# Side-chain swaps in a minibinder against the NPR1 BTB domain

The target is the BTB domain of NPR1, a BTB/POZ domain and ankyrin repeat-containing protein from Malus hupehensis.

Target sequence: SDADIVVEGIPVGVHRCILASRSGFFRELFKREKGSSGKEDRPKYCMSDFLPYGDVGYEAFLVFLSYVYTGKLKPSP

Starting binder sequence: HRRRQRLRIIRMILRILRRIARRNPRYERLVEKLERLREATEDDRREAFRDFLRDFREVAAEDDDDDDGGALAFLRELIRIFAAFLAQ

Structure prediction before any mutation:
């Protein structure tokens, strides 16, 4: 992974190229924002800065990422 | 398990949609339809979703995605995921 998306204060490591290819929201976000780390090699993107609805929901965000990465919903046992 | 994940996604959709509706009253009816969809029984859920989606497409077709840093764009993506839950 090459970046962190921070949800509820928890960093979630992602690949910007995968997100940008499969999410227009993140594609535009990565174009206009460089992350909050300054000069470090790993930018951080705090979701509350971009969707100020309070908590986006960490577990809901993981469902979103799972679908974006695999094209499948996470199976239940 | 699938029901819990579906409810998490629809709650996030509702949060975003309510924010949009505060600034754009055209979305108020969509909020109401999504609340109906959230509470729909298994037998009614697909119809409720089609009803919501029909109105959403009509209302959102005239909007710019720039409001709230792309909230409408993210909302569209979440709706696609919810549709995938209904297809299973």
């Amino acid at each position: 992974s090459d970046a962190d998306i921070v949800v509820e204060g928890i960093p979630v490591g992602v690949h910007r190229c995968i997100l940008a290819s499969r999410s227009g929201f993140f594609r535009e976000l990565f174009k206009r924002e460089k992350g909050s780390s300054g000069k470090e090699d790993r930018p951080k993107y705090c979701m509350s800065d971009f969707l100020p609805y309070g908590d986006v929901g960490y577990e809901a965000f993981l469902v979103f990422l799972s679908y974006v990465y695999t094209g499948k919903l996470k199976p239940s046992p | 398990h699938r029901r819990r994940q579906r409810l998490r996604i629809i709650r996030m959709i509702l949060r975003i949609l309510r924010r949009i509706a505060r600034r754009n009253p055209r979305y108020e009816r969509l909020v109401e339809k999504l609340e109906r969809l959230r509470e729909a029984t298994e037998d009614d859920r697909r119809e409720a979703f089609r009803d919501f989606l029909r109105d959403f497409r009509e209302v959102a077709a005239e909007d710019d995605d720039d409001d709230d840093g792309g909230a409408l764009a993210f909302l569209r993506e979440l709706i696609r995921i919810f549709a995938a839950f209904l297809a299973q």

Every structure and outcome here is a computed prediction, and none rests on measurement.

## 1. I16Q

Is I16Q predicted to compromise binding relative to the parent sequence, meaning the best design so far? No, it roughly matches it. In the binder's first helix, I16 has no steady contact with the target, and glutamine only grazes the target's L51, G54, D55 and V56. Elsewhere, binder residues A71, A73 and F74 gain contacts while A84 loses one. These shifts bring no net advantage, so isoleucine stays.

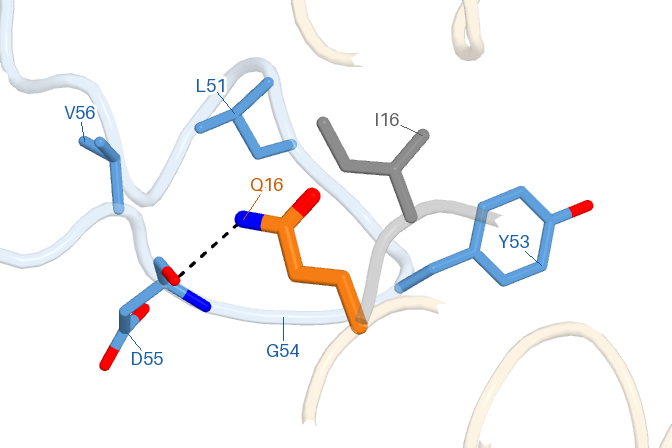
I16Q near the target's L51 and Y53 through V56, with the old side chain in gray, the new one in orange and target residues in blue. Here and below, any dashes link polar atoms that lie close in one sampled model; a bond that most other predictions lack is treated as absent in the text.

## 2. F85Y

Is the interaction with the target likely to be reinforced by F85Y? No, it is likely undermined. F85, in the binder's fourth helix, rests against the target's V63 and L73. Tyrosine keeps L73 but loses V63, and the binder's A84 comes away from the target's Y67. The added hydroxyl may sit poorly among these nonpolar neighbors, and the swap is dropped.

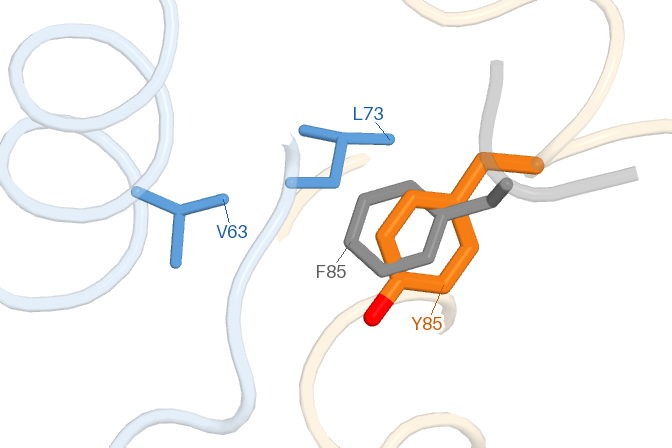
F85Y beside the target's V63 and L73.

## 3. R15Y

Does R15Y give the target a stronger predicted partner than the parent sequence? No, a weaker one. From the first helix, the binder's R15 hydrogen-bonds to the backbone of D55 in a target loop. The tyrosine variant has no reliable bound structure, so its contacts are unknown. A rigid, uncharged ring may be a poor substitute for arginine's flexible reach beside an acidic residue. R15 is kept.

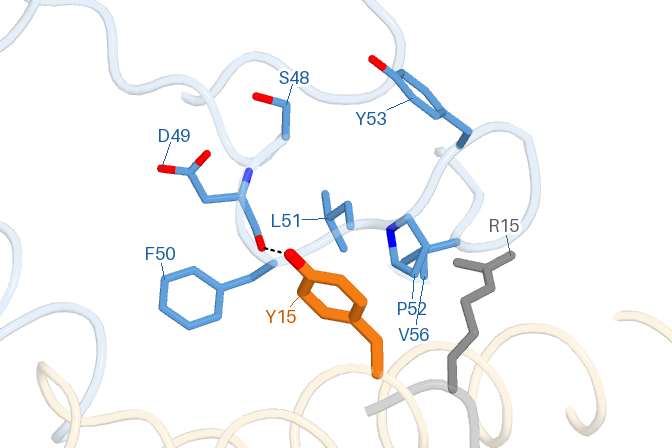
R15Y with the target's S48 through Y53 and V56.

## 4. R80Y

Is R80Y expected to make this binder stickier to the target? No, less sticky. R80, in the binder's fourth helix, only brushes the target's R22, and with tyrosine the complex cannot be modelled with confidence. So faint an original contact does not explain the loss. Arginine remains in place.

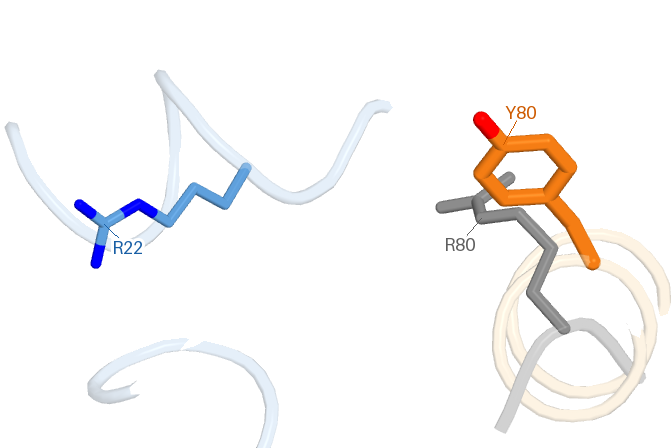
R80Y next to the target's R22.

## 5. F74Y

Is predicted binding to the target enhanced in the F74Y variant? No, it is greatly diminished. F74 extends from the binder's fourth helix into a hydrophobic patch formed by the target's F25, M47, L51 and F64. The variant yields no dependable binding arrangement. Burying a hydroxyl without a hydrogen-bond partner can be costly, but nothing shows that this happens here, and the cost may depend on the rest of the binder. The parent sequence keeps F74.

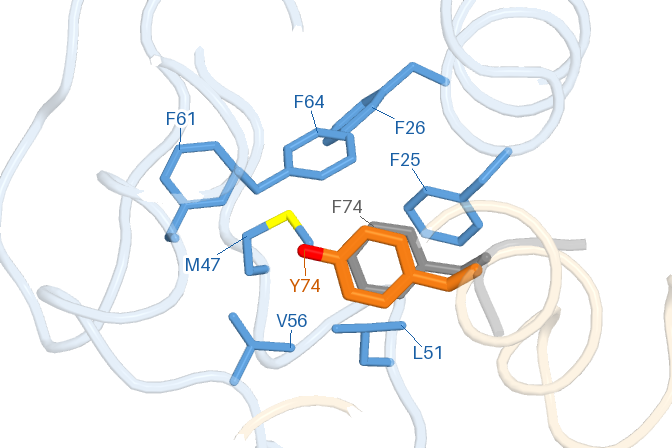
F74Y among the target's F25, F26, M47, L51, V56, F61 and F64.

## 6. I81P

Does I81P compromise modelled binding relative to the parent sequence? Yes, severely. The binder's I81 lies against the aromatic rings of the target's F64 and Y67, and the proline variant cannot be placed reliably on the target. Proline lacks the backbone NH that a helix needs for its hydrogen bonds, so it probably distorts the fourth helix as well as removing a well-fitting nonpolar side chain. The swap is discarded.

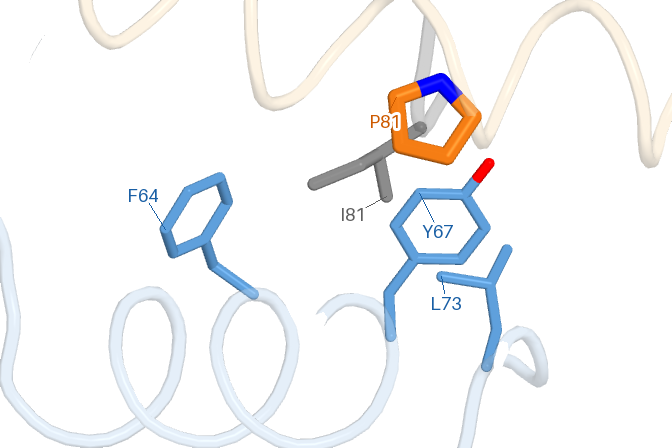
I81P with the target's F64, Y67 and L73.

## 7. M12Q

Is the interaction likely to be reinforced by M12Q? Yes, likely reinforced. M12, in the binder's first helix, packs against the target's V56 and A60. Glutamine preserves that packing and adds hydrogen bonds to the backbone of the target's D55 and G57. The binder's A71 also comes to rest on the target's P52.

Glutamine is close to methionine in length but ends in an amide, which seems to suit a spot where nonpolar side chains adjoin an accessible loop backbone. This variant becomes the parent sequence.

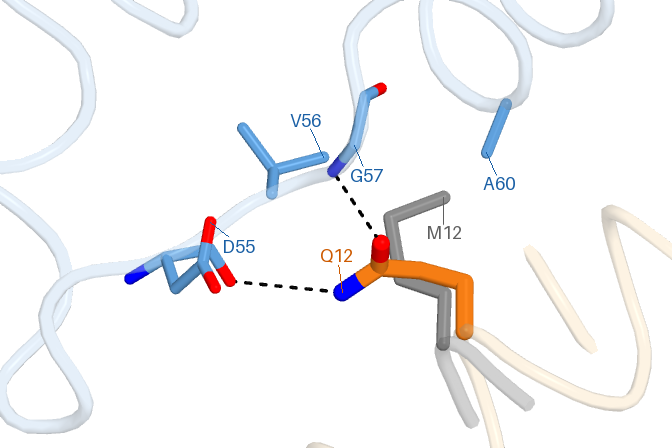
M12Q beside the target's D55, V56, G57 and A60.

## 8. R8N

Would R8N be expected to give the target a stronger partner? No, a much weaker one. In the parent sequence, R8 of the first helix lies against the target's E59. With asparagine, no trustworthy complex emerges. Asparagine is short, polar and less inclined to form a helix, so it may offer too little packing surface or unsettle this part of the binder. R8 stays.

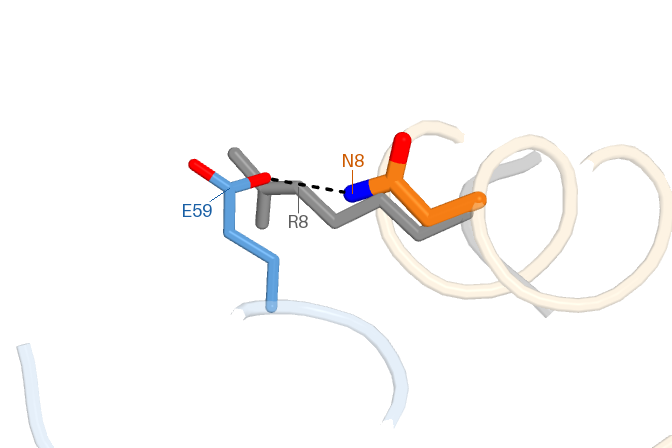
R8N near the target's E59.

## 9. G70M

Does G70M make the binder stickier to the target in the predictions? Yes, stickier. G70, in the binder's fourth helix, has no side chain and scarcely reaches the target's F25. Methionine spreads across the target's F25, E28, L29, R32 and F50, while the binder's R23 gains a contact with the target's Y53.

The long, flexible side chain appears to cover surface that glycine leaves unused, which could include the carbon stems of the charged residues. Replacing glycine may also steady the helix. M70 joins Q12 in the parent sequence.

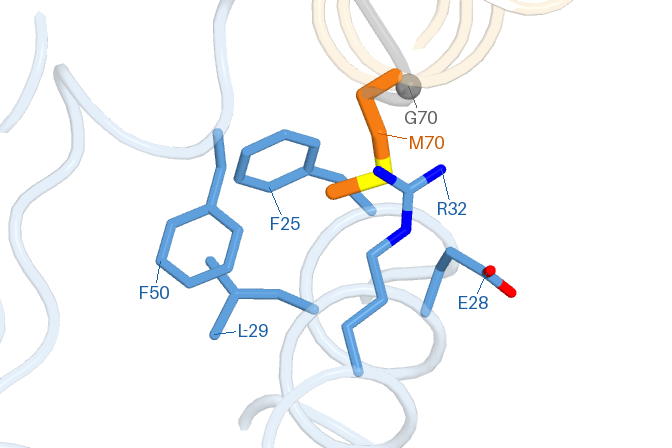
G70M with the target's F25, E28, L29, R32 and F50.

## 10. I16Q with Q12 and M70 in place

Is modelled binding enhanced by I16Q in this parent sequence? No, it is diminished. The binder's I16 now skims the target's D55, and glutamine makes only glancing contact with L51, D55 and V56. These faint contacts do not account for the decline, although the same swap is neutral in the starting design. It is not carried forward.

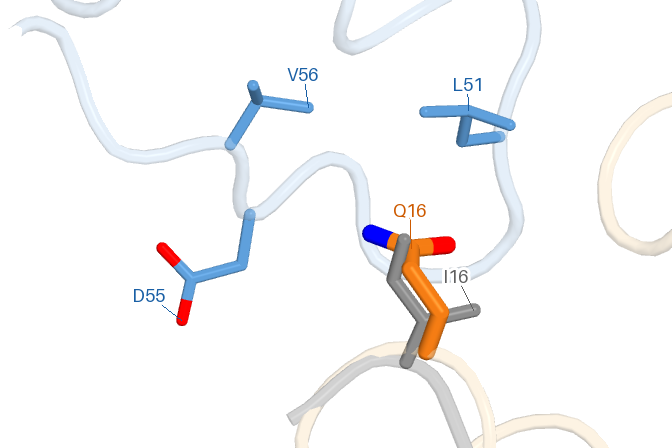
I16Q beside the target's L51, D55 and V56.

## 11. E77D

Is E77D predicted to compromise binding relative to the parent sequence? No, it is an improvement. From the binder's fourth helix, glutamate and aspartate both hydrogen-bond to the target's S23 and to the backbone of G24 and F25, and both pack against S23 and F64. This is where a target helix begins, a place whose free backbone NH groups generally welcome a carboxylate.

The differences lie elsewhere. The binder's R80 gains a hydrogen bond to the backbone of the target's R22, and its I81 reaches the target's L73. Less favorably, the binder's L78 loses its packing on F64, and its R2 approaches the target's like-charged K72. The shorter side chain may hold the same anchor while letting the helix settle better. D77 enters the parent sequence.

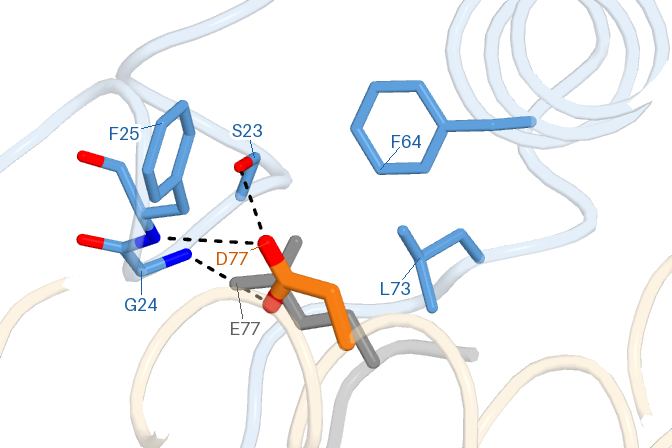
E77D with the target's S23, G24, F25, F64 and L73.

## 12. F74Y with Q12, M70 and D77 in place

Is the interaction likely to be reinforced by F74Y in this setting? No, it is likely left as is. Either ring at binder position 74 nestles against the target's F25, M47, L51, V56 and F64, and the hydroxyl adds no hydrogen bond to the target. The large penalty seen in the starting design is absent, perhaps because the accumulated swaps help hold the binder in position. With nothing gained, F74 is retained.

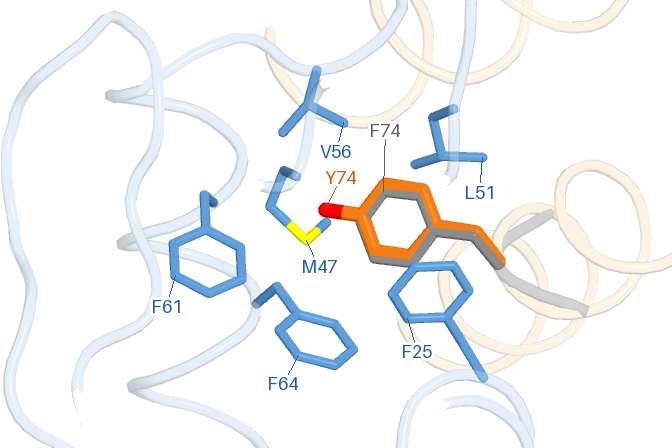
F74Y among the target's F25, M47, L51, V56, F61 and F64.

## 13. I16Q with Q12, M70 and D77 in place

Does I16Q now give the target a stronger predicted partner? No, a weaker one. The binder's I16 has no lasting contact with the target here, whereas glutamine hydrogen-bonds to the backbone of the target's G54. The contacts therefore leave the result unexplained, and they show that an extra hydrogen bond does not guarantee a better design. Isoleucine stays.

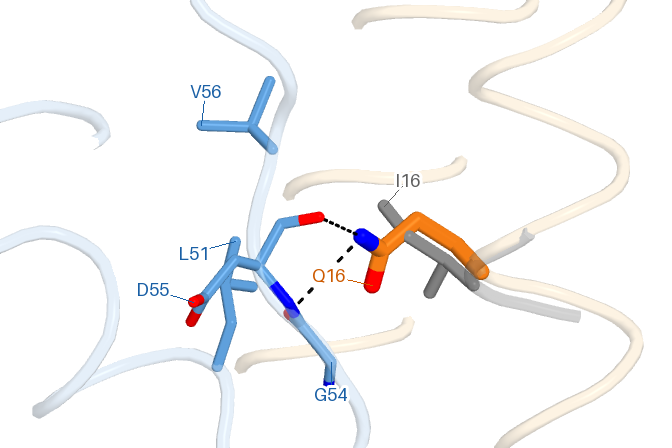
I16Q near the target's L51, G54, D55 and V56.

## 14. R8I

Is R8I expected to make the binder stickier? No, about equally sticky. The binder's R8 packs against the target's E59, while isoleucine touches E59, A60 and V63. The binder's R4 also forms a salt bridge with E59. Set beside R8N, this suggests that position 8 can do without its charge if it keeps enough packing surface, though R4 may be compensating and the two swaps have different parent sequences. R8 is kept.

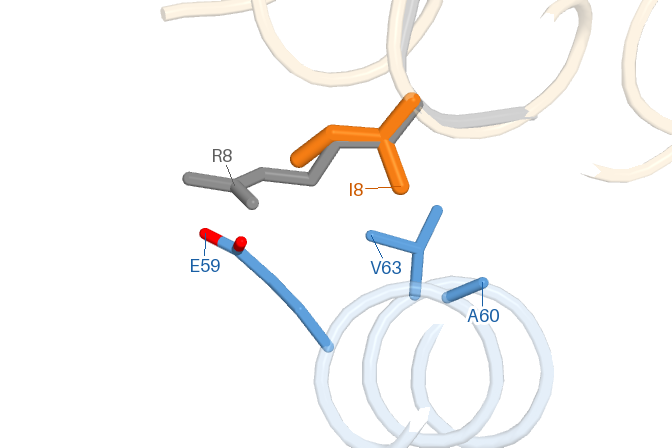
R8I with the target's E59, A60 and V63.

## 15. L78R

Is predicted binding enhanced in the L78R variant? No, it is sharply diminished. L78, in the binder's fourth helix, is only just in contact with the target's F64, and the arginine variant has no credible bound structure. A long, charged side chain may be hard to fit beside this hydrophobic surface, or it may disturb the binder's own packing. The swap is set aside.

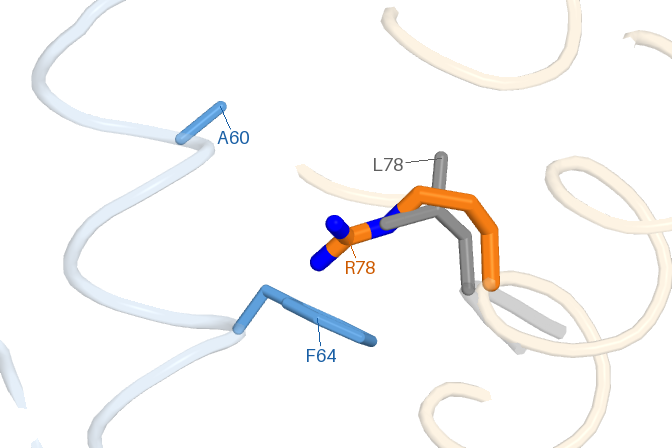
L78R near the target's A60 and F64.

## 16. D77F

Does D77F compromise modelled binding relative to the parent sequence? Yes, by a wide margin. The binder's D77 hydrogen-bonds to the target's S23 and the backbone of G24 and F25, and the phenylalanine variant cannot be confidently positioned. Its ring cannot make those bonds and probably crowds a site that accommodates either acidic residue. D77 remains.

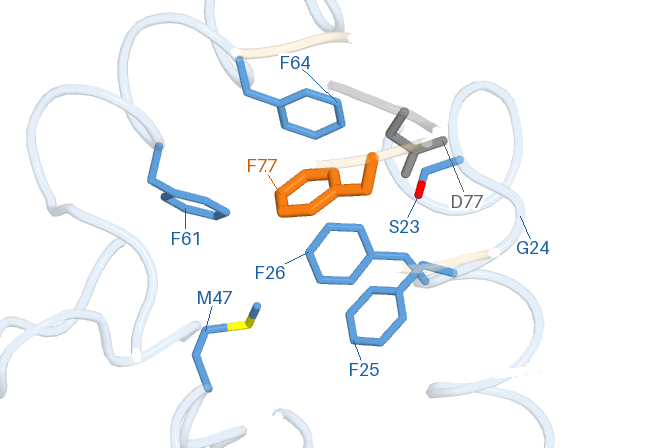
D77F with the target's S23 through F26, M47, F61 and F64.

## What does this target want from a binder?

The best design overall carries M12Q, G70M and E77D. It is predicted to bind far better than the starting design, with a confidently modelled interface.

Final binder sequence: HRRRQRLRIIRQILRILRRIARRNPRYERLVEKLERLREATEDDRREAFRDFLRDFREVAAEDDDDDDGMALAFLRDLIRIFAAFLAQ

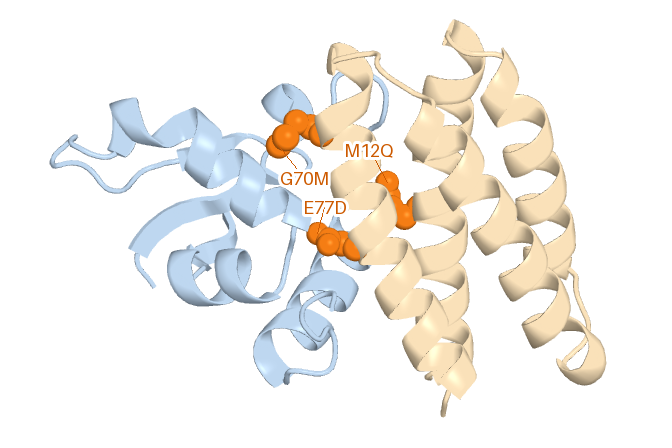
The final complex, with the target in pale blue, the binder in pale orange and the side chains that differ from the start as orange spheres.

Along the binder's fourth helix, the predictions favor nonpolar side chains around an acidic anchor. Methionine at 70 covers the target's F25, L29 and F50, phenylalanine at 74 occupies the patch around M47, L51 and F64, and I81 and F85 lie against Y67. Position 77 does best with aspartate, which bonds to the target's S23 and the adjoining backbone.

Along the first helix, they favor side chains that both pack and make polar contacts with the target loop from Y53 to G57. Glutamine at 12 bonds to its backbone, R15 ends up in a salt bridge with D55, and R19 and R23 engage Y53. Position 8 accepts arginine or isoleucine against the target's E59.

The predictions argue against proline at binder position 81, arginine at 78, phenylalanine at 77, asparagine at 8 and tyrosine at 15, 80 or 85. Tyrosine at 74 and glutamine at 16 are neutral at best and, depending on the surrounding sequence, can weaken predicted binding.